Researcher: The target is profilin, a small actin-binding protein, here from a jawed vertebrate.

Target sequence: MAGWNAYIDNLMADGTCQDAAIVGYKDSPSVWAAVPGKTFVNITPAEVAVLVGKDRSSFFVNGLTLGGQKCSVIRDSLLQDGEFTMDLRTKSTGGAPTFNITVTMTAKTLVLLMGKEGVHGGMINKKCYEMASHLRRSQY

The starting design is a helical minibinder of 81 residues.

Starting sequence: MMTERERWVRELIEAGFEYMREIRAEVREILRSGLSRREKRRRLRRLLRLVGEMEGLAKAYPQFGEPHRRLYRRIERLLAQ

A model of the two together, with the target as the first chain:
């Protein structure tokens, strides 16, 4: 939807992030909008099921993937009322840098944000949390 | 020689400690700020919740045990003041 791309543009506007997506998690999960050519655009229904699933412990041991990118889970409050955030870090492959990710949940969507190299997770968490709060006020 | 699994675990532990360091830095920024007492308390309560939600990581990896409990208790004490 063209309207959802405006939210991606907003999340990306300050130059601190390299990827963003808005993903529907209900019924048939799908990517509603994402930065083209990056990682989150490739998020699959199976990956969404892990994020919103009842098992909140296995991914701390085994990690998870987002668009095929392996990630460690650092903190999980995704299903916790009043918070609805989950913080992750990408796994290094071949010595590549790692990046901070926050996922947050609204009534209808997941909002995902990945920072550039060196961008602190607290900044990514704050940006993602604020966008999700905006969407929740708009009933999304 | 480190295995792939051992490297994965090492990176995760480093990221978890880095996350806790970032929370400690945010606590200091809150305390030094000109924000009202009510606003400082609101932000500290959110940080306490975030530390608490690291419990899954701390249960899976005992390296976090005492450092995680110490950070949690520190924020609790600040909120009790």
């Amino acid at each position: 939807m063209a309207g959802w791309n405006a939210y991606i543009d907003n999340l990306m506007a300050d130059g601190t992030c390299q990827d963003a997506a808005i993903v529907g998690y209900k019924d048939s999960p799908s990517v509603w909008a994402a930065v083209p050519g990056k990682t989150f655009v490739n998020i699959t229904p199976a990956e969404v099921a892990v994020l919103v699933g009842k098992d909140r412990s296995s991914f701390f041991v085994n990690g998870l993937t987002l668009g095929g990118q392996k990630c460690s889970v650092i903190r999980d409050s995704l299903l916790q009322d009043g918070e609805f955030t989950m913080d992750l870090r990408t796994k290094s492959t071949g010595g590549a840098p790692t990046f901070n990710i926050t996922v947050t949940m609204t009534a209808k969507t997941l909002v995902l944000l990945m920072g550039k190299e060196g961008v602190h997770g607290g900044m990514i968490n704050k940006k993602c949390y604020e966008m999700a709060s905006h969407l929740r006020r708009s009933q999304y | 020689m480190m295995t792939e699994r051992e490297r994965w675990v090492r990176e995760l532990i480093e990221a978890g400690f880095e996350y806790m360091r970032e929370i400690r830095a945010e606590v200091r920024e809150i305390l030094r700020s000109g924000l009202s007492r009510r606003e400082k308390r609101r932000r500290l309560r959110r940080l306490l919740r975030l530390v608490g939600e690291m419990e899954g990581l701390a249960k899976a990896y005992p390296q976090f045990g005492e450092p995680h409990r110490r950070l949690y208790r520190r924020i609790e004490r600040l909120l009790a003041q």

What does the site look like?

Modeller: Profilin presents strands carrying I74, R75, D87 and R89, flanked by helices bearing F60, V61, N125 and Y129 and loops bearing E83, S92 and H120. The binder's first two helices lie across this surface. All structures and binding effects here are model predictions, untested by any assay. Each trial is compared with the incumbent, the best design so far.

Researcher: What does Y19R do in the binder's first helix?

Modeller: It is predicted to bind much more tightly and becomes the incumbent. Tyrosine lay against target I74, R75 and D87, hydrogen bonding to R75 and D87. Arginine keeps the I74 contact and forms a salt bridge with D87, which apparently outweighs having the positive R75 nearby.

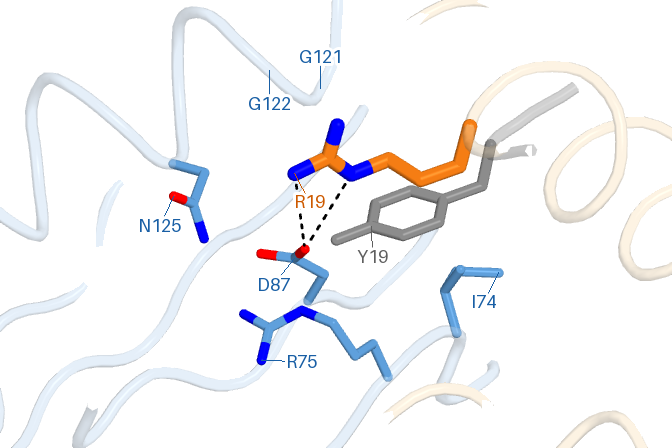
Y19R near target I74, R75 and D87, with the old side chain gray, the new one orange and target residues blue. Dashes in these pictures mark polar contacts in a single prediction; only those that persist from model to model count as bonds in the text.

Researcher: And L50Q, in the second helix?

Modeller: Predicted affinity is lower, so leucine stays. It rested against target R75 and E83. Glutamine still touches R75 and hydrogen bonds to E83 and N125, but binder R49 loses its salt bridge to E83. The new bonds may not repay that loss.

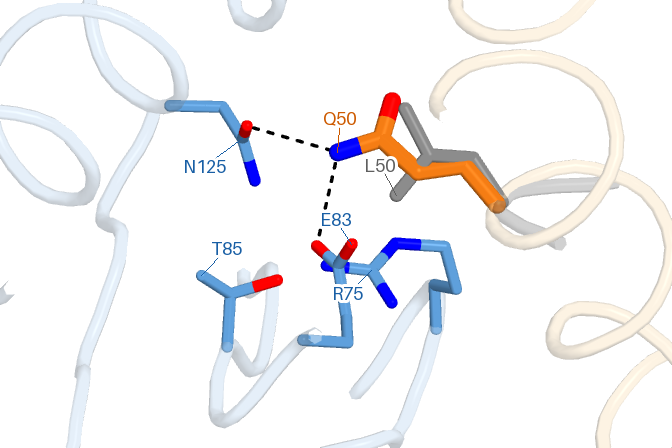
L50Q with target R75, E83 and N125.

Researcher: How does R7K fare in the first helix?

Modeller: It ranks lower. Arginine hydrogen bonded to target S92, whereas the shorter lysine finds no lasting partner. Binder W8 and E11 also lose hydrogen bonds to S92, and W8 shifts from target K70 to G63. Keeping the charge seems insufficient to hold this edge in place.

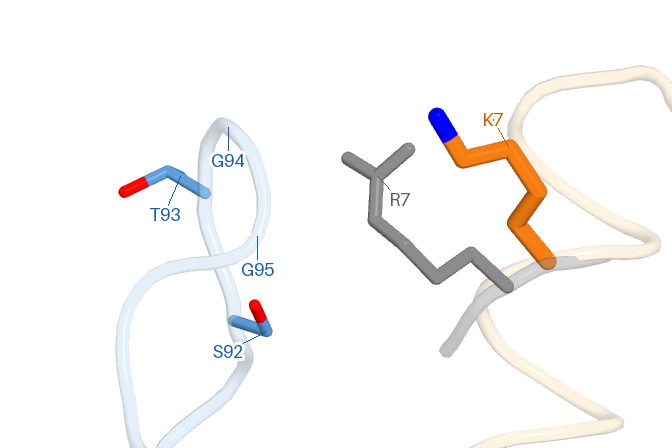
R7K beside target S92, T93 and G94.

Researcher: What about Y61S, in a binder loop?

Modeller: The modelled interaction gets much weaker, with no reliable placement on profilin. Tyrosine only grazed target F60 and V61, so its contacts don't explain the size of the loss. The ring might support the binder's own structure.

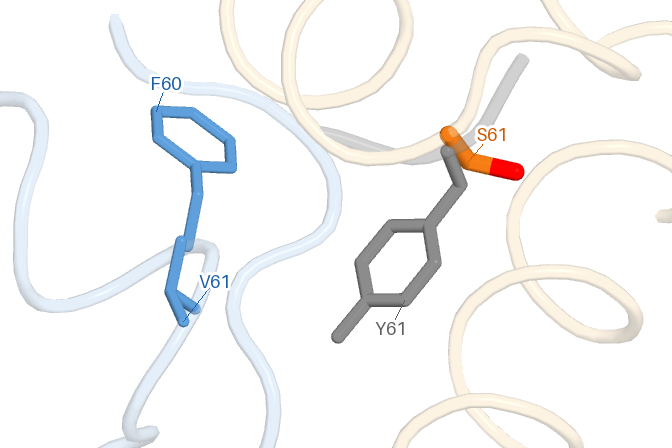
Y61S next to target F60 and V61.

Researcher: What happens with E11L in the first helix?

Modeller: It is predicted to impair binding severely, leaving the docking uncertain. Glutamate touched target S92 and hydrogen bonded to both its side chain and its backbone. Leucine's hydrocarbon side chain can make neither bond, a plausible cause.

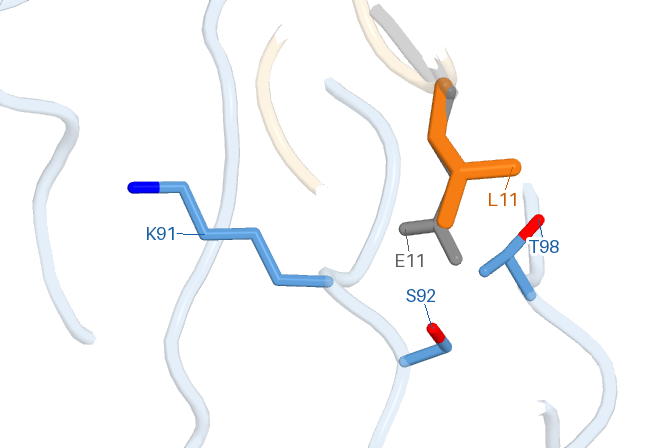
E11L, overlaid on the earlier design's pose, with target K91 and S92.

Researcher: And R46E, in the second helix?

Modeller: Predicted affinity is far lower. Arginine formed a salt bridge with target E83, hydrogen bonded to N125 and leaned on Y129. Glutamate holds no steady contact, and binder L50 loses touch with E83 too. Repulsion from E83 probably replaces the attraction.

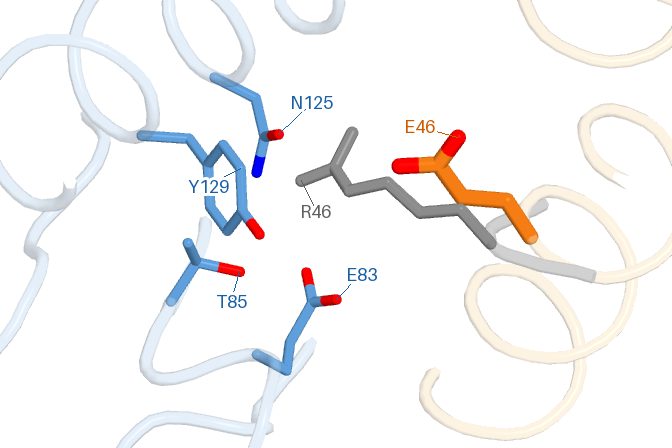
R46E with target E83, N125 and Y129.

Researcher: Back at binder position 11, what does E11T give?

Modeller: It is predicted to bind far more weakly, again without a dependable pose. Threonine is polar, but perhaps too short to reproduce glutamate's bonds to target S92. Both replacements also remove the negative charge, so reach and charge can't be separated. Glutamate stays.

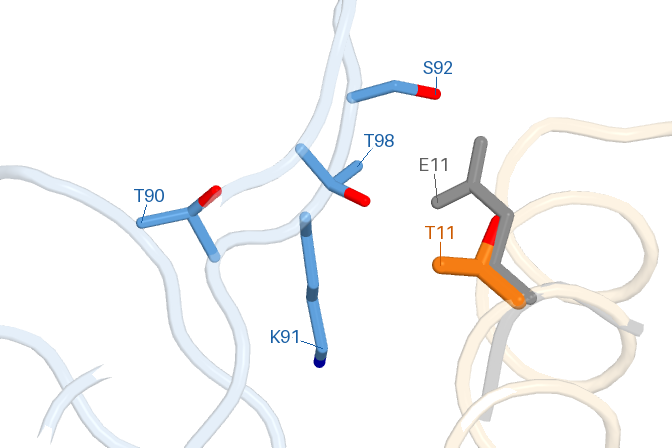
E11T, superimposed on the earlier design's pose, near target K91 and S92.

Researcher: How about M54F in the second helix?

Modeller: The modelled interaction gets much stronger, and the mutation joins Y19R in the incumbent. Methionine touched target R75, while phenylalanine covers both R75 and I74. Its broad ring probably fits their nonpolar portions better. Neighbours adjust as well: binder L12 reaches I74, R19 trades I74 for target G121, and R7 bonds to the target's S92 backbone.

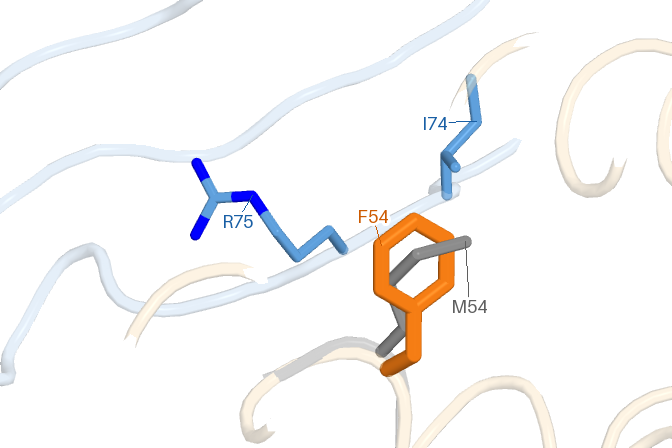
M54F beside target I74 and R75.

Researcher: And next door, E53D?

Modeller: Predicted affinity is higher, so it is carried forward. Glutamate lay against target R75, D76 and S77. Aspartate keeps those contacts, adding a salt bridge to R75 and a hydrogen bond to S77. The shorter side chain seems to fit better, despite the negative E83 nearby and some lost contacts with target S92 and E83.

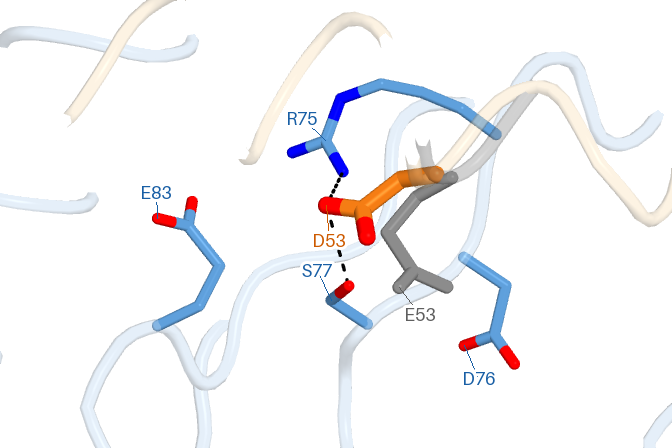
E53D with target R75, D76, S77 and E83.

Researcher: What does W8F do in the first helix?

Modeller: It ranks far lower, and no convincing complex emerges. Tryptophan sat against target K70 and K91 and hydrogen bonded to the S92 backbone. Phenylalanine is smaller and lacks the ring NH, so lost surface, the lost bond or both could be responsible.

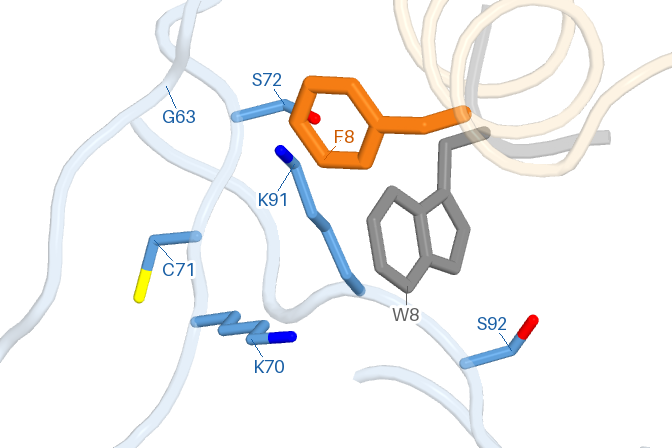
W8F, placed on the earlier design's pose, with target K70, K91 and S92.

Researcher: What if the original tyrosine returns, with R19Y?

Modeller: That is predicted to impair binding, so arginine remains. Tyrosine touches target I74, D87 and G121 and hydrogen bonds to D87 and the G121 backbone, but gives up the salt bridge. Both comparisons here suggest that pairing with D87's charge is worth more than the ring's contacts.

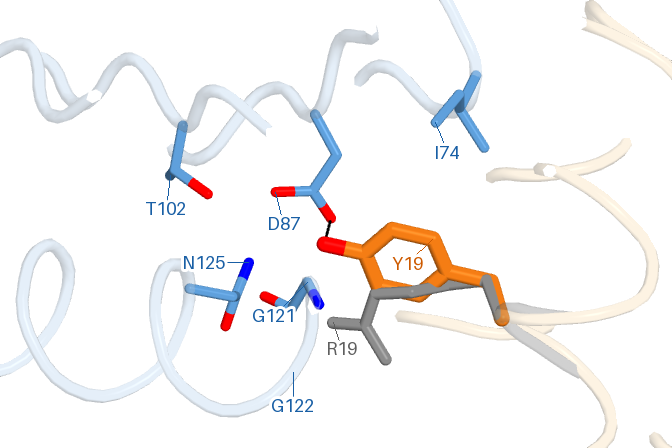
R19Y among target I74, D87 and G121.

Researcher: And D53N, in the second helix?

Modeller: Predicted affinity is about the same, and the incumbent stands. Asparagine replaces the salt bridge to target R75 with a hydrogen bond, bonds to S77 and Q80, and removes the like-charge pairing with E83. These changes may offset one another, and a negative charge appears dispensable here.

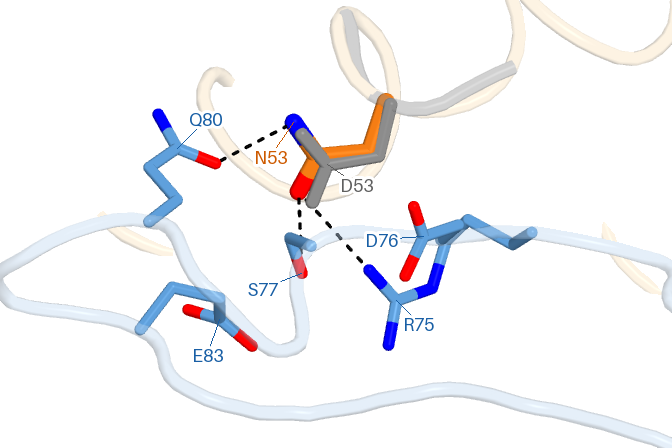
D53N with target R75, S77, Q80 and E83.

Researcher: How does G16L fare in the first helix?

Modeller: It is predicted to bind much more weakly, with no trustworthy binding position. Glycine only brushed target I74. There may be no room for leucine, either against the target or between the binder's helices, though the contacts don't settle this.

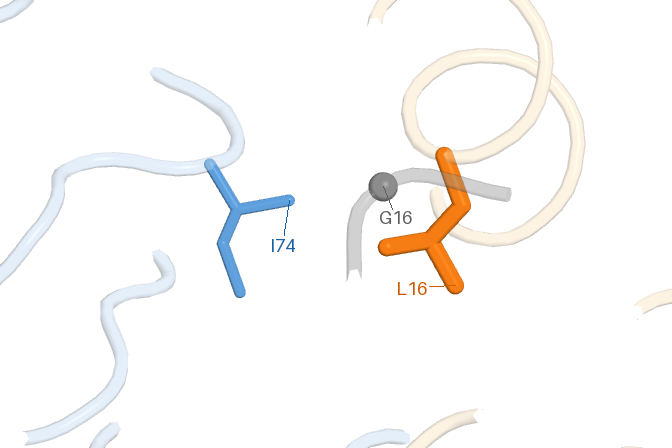
G16L near target I74.

Researcher: What about L57W in the second helix?

Modeller: The modelled interaction gets far weaker. Tryptophan keeps leucine's contacts with target F60 and I74 and adds a hydrogen bond to the I74 backbone. However, binder D53 loses contact with target D76, and binder Y61 loses a hydrogen bond it had by now to the F60 backbone. The bulky ring probably displaces its neighbours.

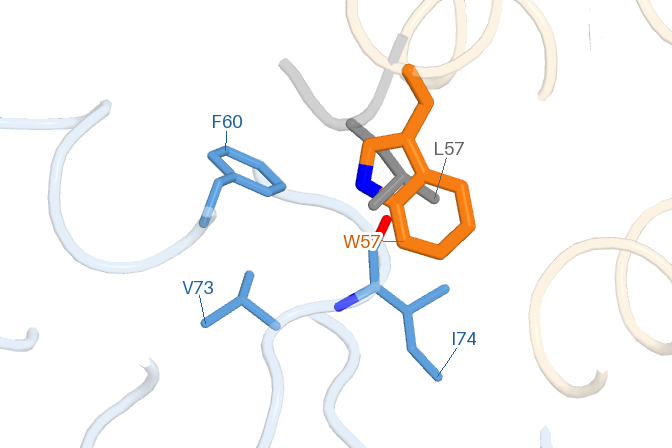
L57W with target F60, V73 and I74.

Researcher: And D53G, in the same helix?

Modeller: It is predicted to improve binding and becomes the incumbent. Aspartate's side-chain interactions with target R75 and S77 disappear, as does the nearby charge conflict with E83, while glycine makes a backbone-to-backbone hydrogen bond with D76. Further away, binder R5 and W8 settle against target V61, and W8 and E11 release the S92 backbone. Since glycine beats aspartate and asparagine, which are level and ahead of glutamate, close approach may matter more than charge.

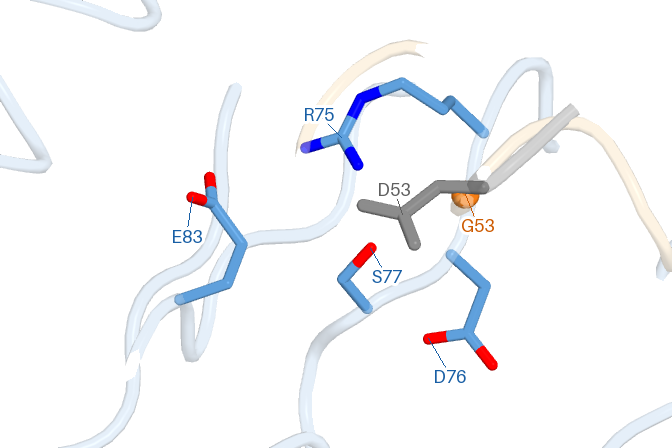
D53G beside target R75, D76, S77 and E83.

Researcher: What does E22K do in the first helix?

Modeller: Predicted affinity is much lower, and the binder has no well-defined pose. Glutamate rested against target H120 and hydrogen bonded to it and to the G122 backbone. Lysine's side chain cannot accept hydrogen bonds, which probably costs this attachment.

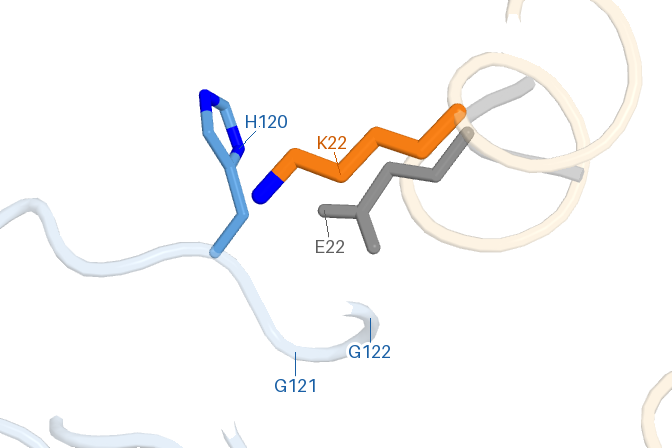
E22K, overlaid on the earlier design's pose, with target H120, G121 and G122.

Researcher: And E22R?

Modeller: It also ranks far lower, with its placement unresolved. Arginine, like lysine, is a long, positive hydrogen-bond donor. Together they suggest that target H120 and the G122 backbone need an acceptor or dislike positive charge. Glutamate stays.

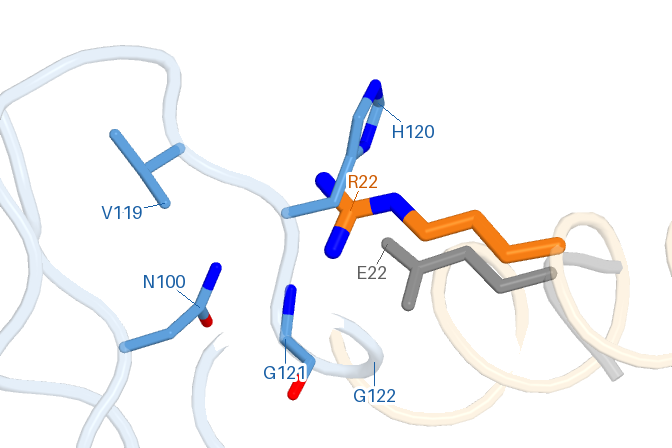
E22R, superimposed on the earlier design's pose, near target H120, G121 and G122.

Researcher: Which design is best overall?

Modeller: The one carrying Y19R+E53G+M54F, with position 53 reached by way of aspartate. It is predicted to bind much more tightly than the starting design, and its modelled interface is confident.

Final sequence: MMTERERWVRELIEAGFERMREIRAEVREILRSGLSRREKRRRLRRLLRLVGGFEGLAKAYPQFGEPHRRLYRRIERLLAQ

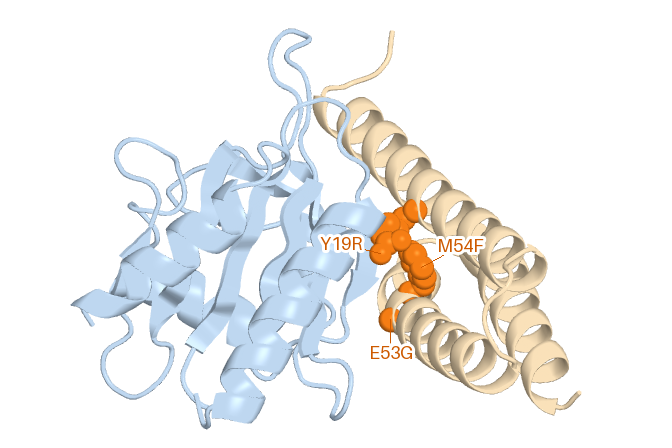
The whole final complex, with profilin pale blue, the binder pale orange and side chains that differ from the start as orange spheres.

Researcher: So what does this target want from a binder?

Modeller: The predictions favor complementary polar partners around a snug nonpolar centre. That means binder R19 facing target D87, R46 facing E83, and the acceptor E22 facing H120 and the G122 backbone. Binder E18 and R49 also form salt bridges, to target R89 and E83, though neither is varied here.

In the centre, they favor aromatic F54 over target R75, and leucines at binder positions 50 and 57, against target E83 and F60. Glycine is preferred at 53, where the backbones meet, and at 16. At the edge, keep binder W8 against target V61, S72 and K91, and Y61 by the F60 backbone. Binder R7 and E11 also outrank their replacements, although neither holds a steady target contact in the final model.

Avoid reversing the charge at binder positions 22 or 46, adding bulk at 16 or 57, and shrinking the aromatics at 8 or 61. Be wary, too, of a new hydrogen bond that costs a neighbour its own contact.